Designing a nanobody against a site-specific integrase

The target, a site-specific integrase from Hyphomicrobiales: MAPERFIIAVPSEEDDPDAPLLASFSDYLHRVRGLEPNTREGVLLGGRRFLDWFRHDHPDQDLEALTAEQVLAAVEHRLSLSATSGSRTAATSHIRTFLRFLYWAGRHHQDLARIVPRTP

The starting nanobody, numbered sequentially like the target: QVQLQESGGGLVQAGGSLRLSCAASGIIFSLSAVAWYRQTPGKQRERIAIIELDGSLIYVDSVKGRFTISRDDAKNTMYLQMNSLIPEDTAVYYCNLRLLDGDEVSPFWGRGTQVTVSS

Computed backbone of the complex, before any changes:
């Protein structure tokens, strides 16, 4: 620990290592996808939830090494928490949007969004 | 049609410098994710530098401090400045763009430019 001259409550960037990636995702949703603010907020939360799952389930793995099997596991997990048809559709749509962003941004070598099932 | 053309490769002595260029046509360059890759024979293509939409720069460790990626949106061109070159940098260098069209992301690659670093 660096000599503590300021605080126990360190800067929020240290508490959220994914903040830069999520900021990039937010910018993509705005500038490239052209989404409205309320829609961006929901989609961004979906990306946060995917990242939280990934970091918890695979804490030592780089996001670029994300596999199709791990994506399908994430989808299954998210759907198990979604009670309605609408929330299931939103969940899979948000996961697809985040995965497509990773490919678009060069953060992953494959467009893994293509393997996410579309729910009726 | 989107087209990418790399230039600026060649033979250079170790310790030397090269500047690679990638000219793009048929695309709005400022709305595309851009990257440089390199490939040595028998190995997979390696992503070495990314310039993100917000201007953030990401490099692999082997080139940090030696290579600089940049873009000039007015000229629809991106660059890779390579300094302090070493023989391990010998490779074909490719520029890459990724364009979102509707719900599809399409990657576009240049033909590549050879960089050879002699000892």
């Amino acid at each position: 620990m660096a000599p503590e001259r300021f605080i126990i409550a360190v800067p929020s960037e240290e508490d959220d290592p994914d903040a830069p990636l999520l900021a990039s995702f937010s910018d993509y949703l705005h500038r490239v996808r052209g989404l409205e603010p309320n829609t961006r907020e929901g989609v961004l939360l979906g990306g946060r939830r995917f990242l939280d799952w990934f970091r918890h389930d695979h804490p030592d793995q780089d996001l670029e090494a994300l596999t199709a099997e791990q994506v399908l596991a994430a989808v299954e997990h998210r759907l198990s928490l979604s009670a309605t048809s609408g929330s299931r559709t939103a969940a899979t749509s948000h996961i697809r949007t985040f995965l497509r962003f990773l490919y678009w941004a060069g953060r992953h070598h494959q467009d893994l969004a293509r393997i996410v099932p579309r729910t009726p | 049609q989107v087209q990418l053309q790399e230039s600026g490769g060649g033979l250079v002595q170790a310790g030397g410098s090269l500047r690679l260029s990638c000219a793009a046509s048929g695309i709005i360059f400022s709305l595309s994710a851009v990257a440089w890759y390199r490939q040595t024979p028998g190995k997979q293509r390696e992503r070495i530098a990314i310039i993100e939409l917000d201007g953030s720069l990401i490099y692999v460790d082997s080139v940090k401090g030696r290579f600089t990626i940049s873009r000039d949106d007015a000229k629809n061109t991106m660059y890779l400045q390579m300094n302090s070159l070493i023989p391990e940098d010998t490779a074909v260098y490719y520029c890459n763009l990724r364009l979102l069209d509707g719900d599809e992301v399409s990657p576009f690659w240049g033909r590549g430019t050879q960089v050879t670093v002699s000892s």

Every structure here is a model, and every gain, loss or neutral effect is a computational estimate rather than a measurement.

Does I58E raise the predicted binding of the starting nanobody, our first baseline?

Result: It doesn't; it lowers it. In CDR2, I58 rests against target R107. Glutamate could in principle pair with that arginine, but the variant cannot be placed reliably, so the cause is unclear. The baseline stays.

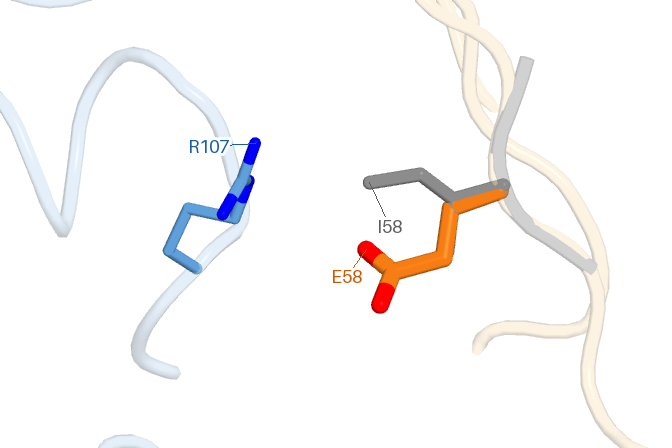
I58E overlaid on the earlier pose near target R107, with the old side chain gray, the new one orange and target residues blue. Dashes in these pictures mark polar contacts in a single prediction; the text goes by what most predictions agree on, which may be fewer bonds.

Suppose D54N were introduced into the binder. What would happen to its binding?

Result: It would likely improve greatly. This CDR2 aspartate grazes target S24 and D27, and asparagine does the same while also brushing R31. With contacts so light, the gain plausibly comes from removing a negative charge near target D27. D54N joins the baseline.

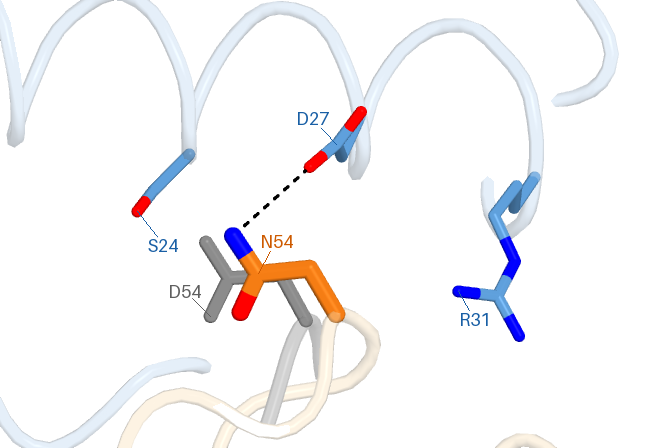
D54N with target S24, D27 and R31.

Is the S32L/N54P variant predicted to strengthen or weaken binding?

Result: Predicted to weaken it greatly. CDR1 position 32 only skims target W104 with either side chain. Proline at 54 retains just a light touch on target R31, and neighboring L53 loses its backbone hydrogen bond to that arginine, despite some new CDR2 packing. Proline may distort the loop, though its effect is not isolated. Neither substitution is kept.

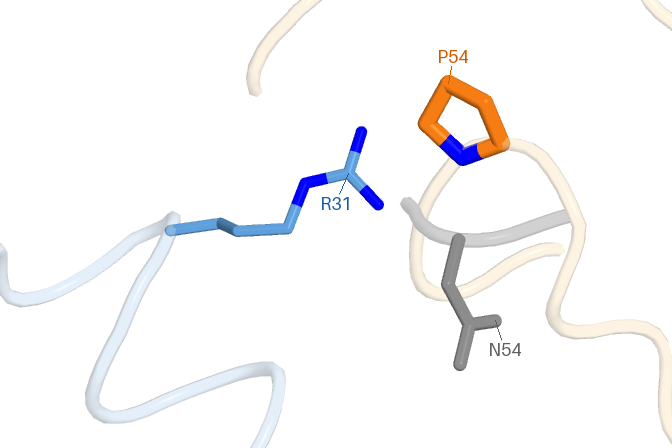
N54P near target R31, with the old binder overlaid on the new pose.

Does E52T/R98L/L100M make this a better binder in the model?

Result: No, a much worse one, with no dependable pose. In the baseline, CDR2's E52 hydrogen-bonds to target S24 and forms a salt bridge with R107. In CDR3, R98 lies against target W104 and hydrogen-bonds to the backbone there, while L100 contacts target Y28, V32 and R33. Any of the three changes could be responsible, and all are dropped.

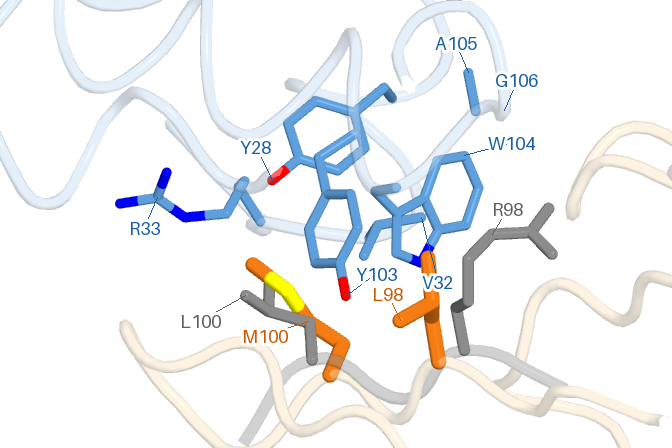
L100M and R98L with target Y28, V32, R33 and Y103 through G106.

Does L53R raise predicted binding?

Result: It doesn't; binding is flat. Like leucine, arginine at this CDR2 position leans on target R31 and W104. It gains a salt bridge with target D27, but lacks the backbone hydrogen bond to R31 and brings a positive charge close to that residue. These effects may cancel. The baseline keeps L53.

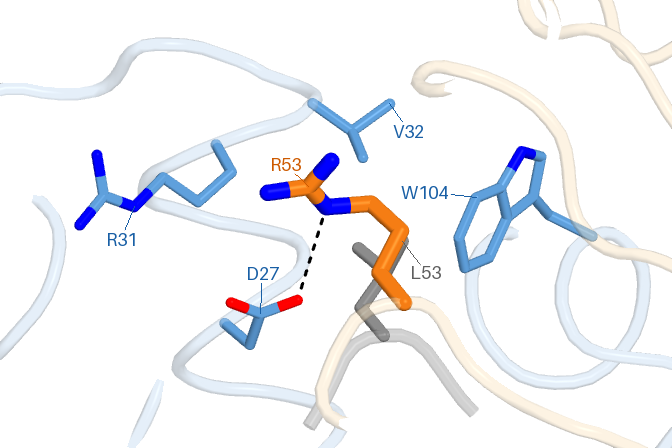
L53R with target D27, R31, V32 and W104, the old binder overlaid on the new pose.

Suppose the binder carried A33T/R98K/L99F. How would its binding change?

Result: It would probably weaken. In CDR1, threonine keeps alanine's contact with target W104 and adds a hydrogen bond to its backbone. In CDR3, position 99 remains peripheral. K98 retains its own backbone hydrogen bond to target W104, but loses those that arginine's side chain made to the backbone of W104 and A105. That loss is a plausible, unproven cause, and the set is discarded.

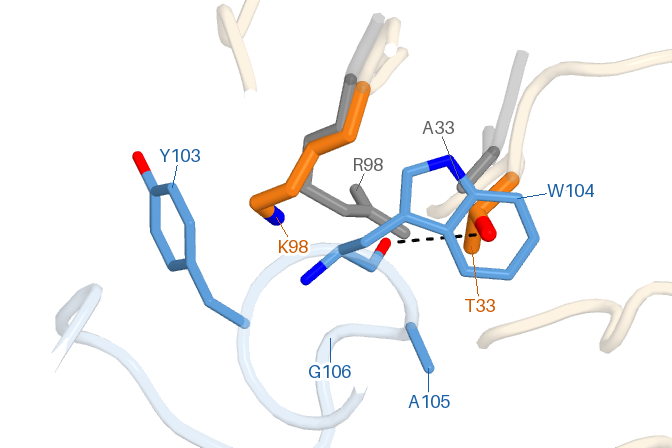
R98K and A33T with target Y103, W104, A105 and G106.

Is V105I predicted to strengthen or weaken binding?

Result: Predicted to weaken it. Both side chains at this CDR3 position nestle against target R100, Y103 and W104, but with isoleucine the binder's L100 loses touch with target Y28. The extra bulk may nudge the loop out of place. Valine stays.

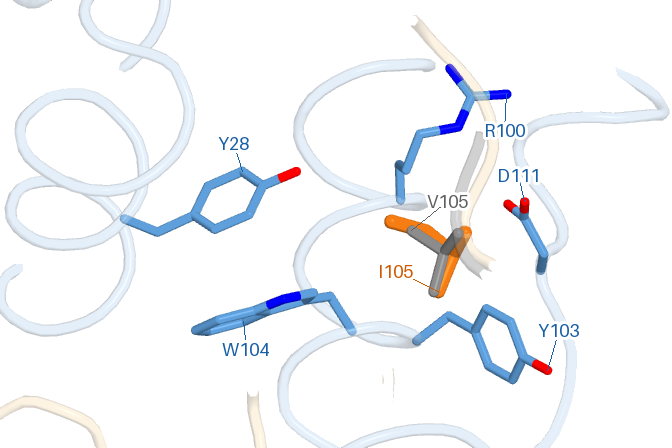
V105I with target Y28, R100, Y103, W104 and D111.

Is L100Y expected to make this a better binder?

Result: No, it's no different. Tyrosine preserves leucine's contacts with target V32 and R33, gives up Y28, and adds contact with target R100 and a hydrogen bond to R33. The trade appears even, suggesting room here for a larger side chain. L100 is retained.

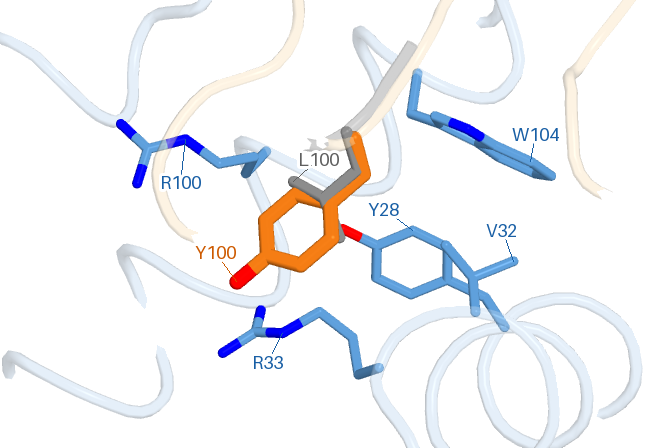
L100Y with target Y28, V32, R33, R100 and W104.

Does E104Q raise binding in the model?

Result: It doesn't; binding holds level. CDR3's E104 forms a salt bridge with target R114 but also sits near the negative D111. Neutral glutamine merely grazes R114, perhaps shedding attraction and repulsion in similar measure. The baseline is unchanged.

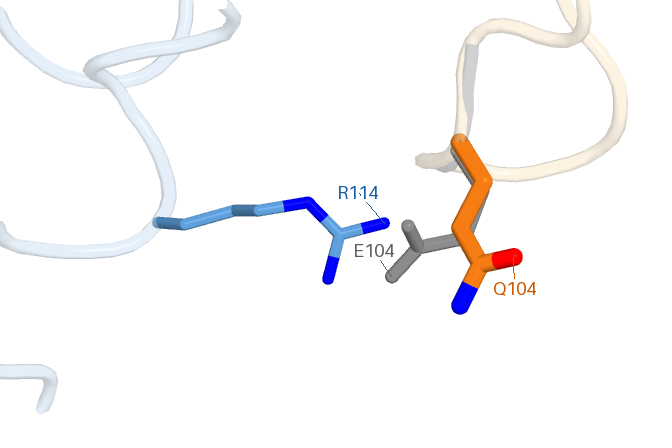
E104Q beside target R114.

Suppose L53T/V105T were introduced. What would happen to binding?

Result: It would probably weaken sharply, and no reliable pose emerges. The binder's L53 and V105 both bring nonpolar surface to target W104. Polar threonines may cover that ring poorly, although the two effects cannot be separated. Both are set aside.

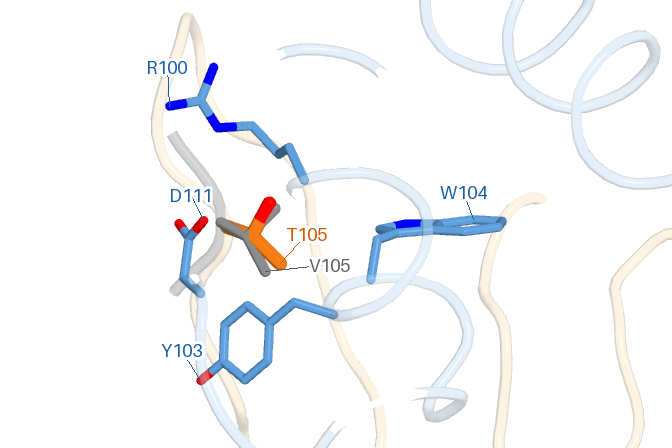
V105T with target R100, Y103, W104 and D111.

Is the D103E/P107I variant predicted to strengthen or weaken binding?

Result: Predicted to strengthen it. In CDR3, the longer E103 keeps the backbone hydrogen bond to target R100 and shifts its salt bridge from target R33 to R118. I107 takes over proline's contact with target Y103, and the binder's L100 now also reaches target R100. The loop may sit more snugly, but neither substitution can claim the credit alone. Both enter the baseline.

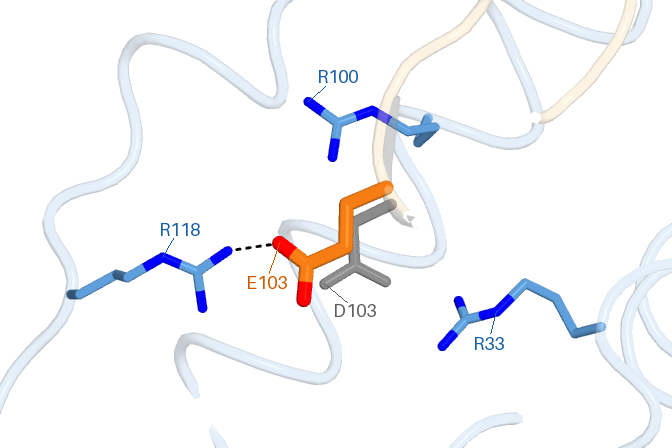
D103E with target R33, R100 and R118.

Does S32A/R98L/I107E make this a better binder, as modelled?

Result: No, a far worse one, which the model cannot position with confidence. Position 32 had only slight contact, but leucine cannot supply the side-chain hydrogen bonds available to R98, and glutamate replaces the nonpolar partner of target Y103 with a charge. Either could be costly. None is adopted.

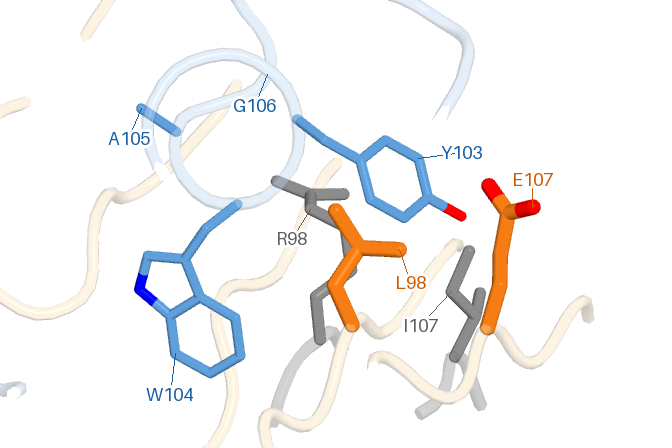
R98L and I107E with target Y103, W104, A105 and G106.

Does S32V raise predicted binding?

Result: It doesn't; binding is essentially unchanged. Valine, like serine, only skims target W104, so this CDR1 position seems to contribute little directly. The baseline keeps serine.

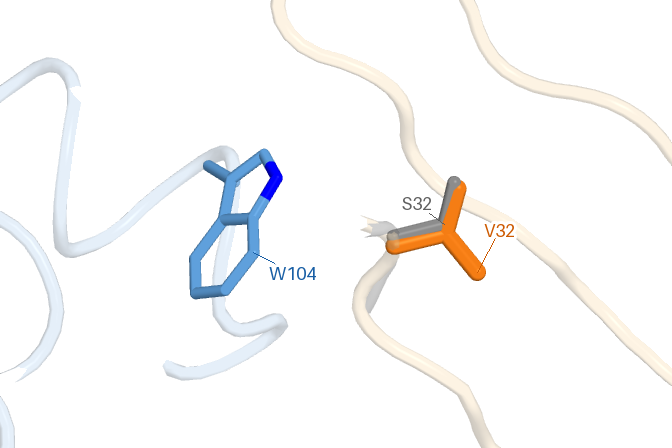
S32V beside target W104.

Suppose the binder received L31F/V105L. What would its binding do?

Result: It would probably fall steeply, with no trustworthy pose. CDR1's L31 lightly touches target R31, V32 and W104, whereas V105 sits firmly against target R100, Y103 and W104. Given the V105I result, crowding at 105 is a reasonable suspect, but phenylalanine may contribute. Both are dropped.

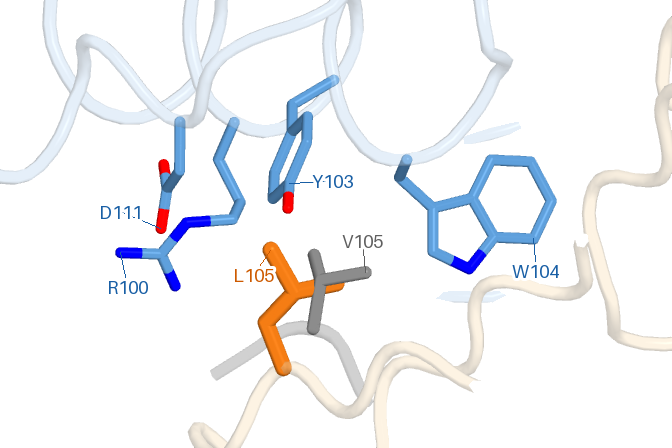
V105L with target R100, Y103, W104 and D111.

Is L31D/S32V/L99K predicted to strengthen or weaken binding?

Result: Predicted to strengthen it. All three positions touch the target only faintly before and after, so the contacts do not explain the gain. S32V alone was neutral, which points toward the other two or the combination. Aspartate may suit the nearby target R31, and both new charges replace leucines at the rim of the interface. All three join the baseline.

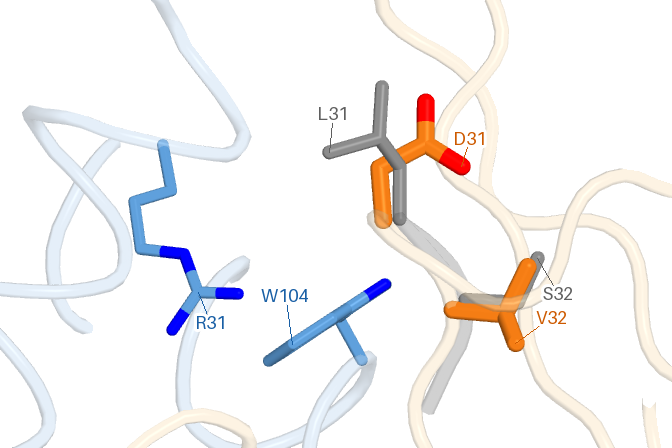
L31D and S32V with target R31 and W104.

Is I58E/Y59R expected to make this a better binder?

Result: No, it's about the same. E58 turns isoleucine's packing against target R107 into a salt bridge, while CDR2 position 59 has no lasting target contact with either side chain. The binder's A33 and I50 lose contact with target A105 and G106, respectively, which may offset the new ion pair. The baseline stands.

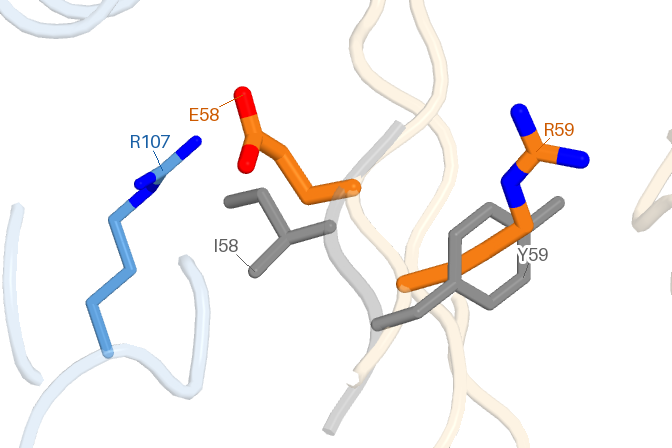
I58E and Y59R near target R107.

Does E52D/E104V raise predicted binding?

Result: It doesn't; binding is flat. The shorter D52 still hydrogen-bonds to target S24 but loses the salt bridge with R107, and the binder's I50 slips off target G106. Position 104 now makes no persistent contact as either glutamate or valine. The salt bridge appears dispensable in this setting, but neither change is kept.

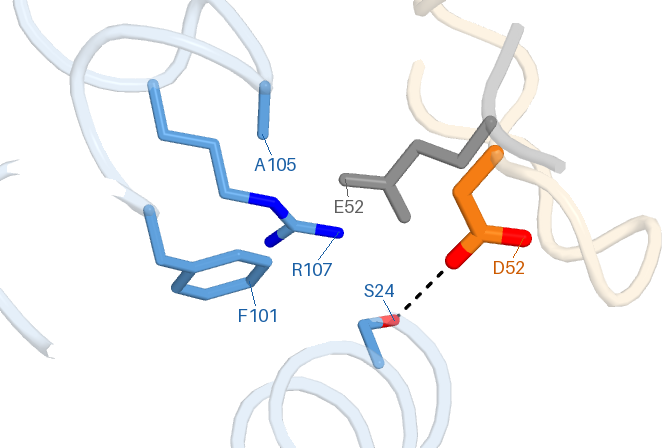
E52D with target S24, F101, A105 and R107.

Suppose I28F/S56T/I58E were introduced. What would happen to binding?

Result: It would probably weaken. CDR1 position 28 stays out of steady contact, and CDR2's T56 adds only a graze of target R107 to serine's light touch on S24. E58 again pairs with target R107, and again the binder's I50 loses target G106. The ion pair may not repay the lost packing, though the other substitutions could matter. The set is discarded.

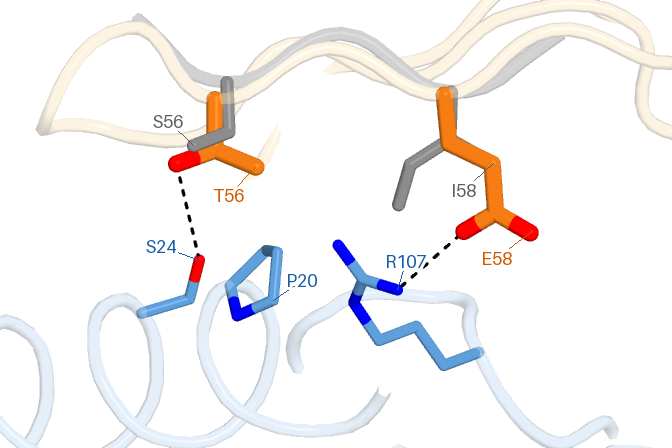
I58E and S56T with target P20, S24 and R107.

Is the N54K/R98L variant predicted to strengthen or weaken binding?

Result: Predicted to weaken it greatly, and the binder adopts a different pose. K54 loses asparagine's light contacts with target A23, S24 and D27. L98 lies against target Y28, V32 and W104, without arginine's hydrogen bonds to target Y103 and W104. R98 may anchor the original orientation, although it was never changed alone. Neither substitution is kept.

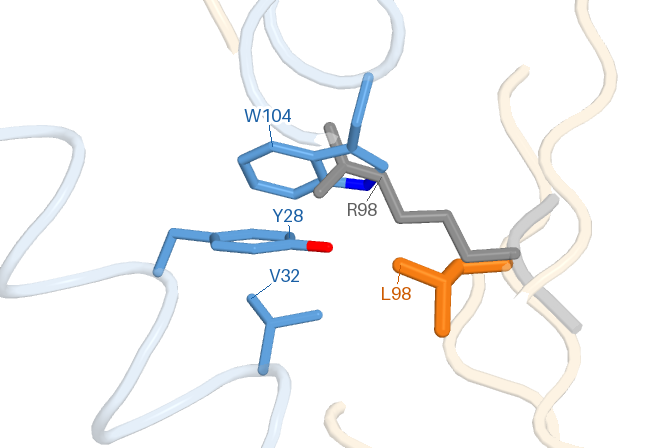
R98L with target Y28, V32 and W104, the old binder overlaid on the new pose.

The best design carries L31D/S32V/D54N/L99K/D103E/P107I. It has a confidently modelled interface and is predicted to bind far better than the start.

Its sequence: QVQLQESGGGLVQAGGSLRLSCAASGIIFSDVAVAWYRQTPGKQRERIAIIELNGSLIYVDSVKGRFTISRDDAKNTMYLQMNSLIPEDTAVYYCNLRKLDGEEVSIFWGRGTQVTVSS

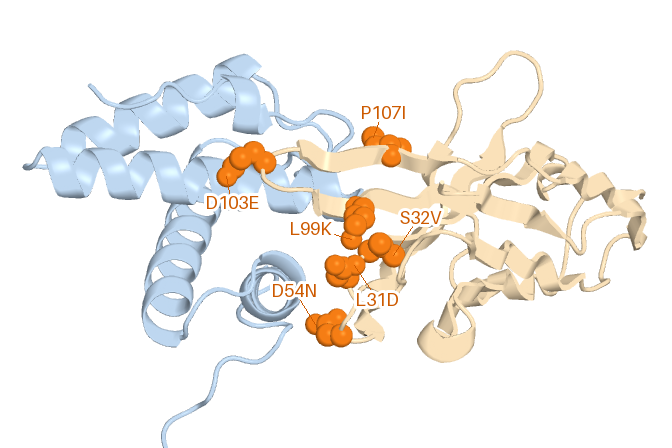
The final complex, with the target pale blue, the binder pale orange and side chains that differ from the start as orange spheres.

What does this target want? The predictions favor close coverage of its helical Y103 and W104. Binder A33, L53, R98 and V105 surround W104, and I107 meets Y103. Keep arginine at 98, where it hydrogen-bonds to the target backbone, and a compact valine at 105, since every variant replacing either fared worse. At binder position 100, leucine or tyrosine suits the patch around target V32 and R33.

Around this core, the models favor neutral asparagine at 54 near target D27, an acid at 52 to hydrogen-bond with target S24, and glutamate at 103, which pairs with target R100 in the final model. Charged D31 and K99 are favored as part of a group at the rim, while binder positions 32 and 104 tolerate some change. Against the target's loops, retain framework R47 for its bonds to E64 and G106, I50 against G106, and I58 against R107.

The predictions argue against extra bulk at 105 and, less directly, against proline or lysine at 54. They also discourage trading existing contacts for a salt bridge, since those introduced at 53 and 58 never came with a predicted gain.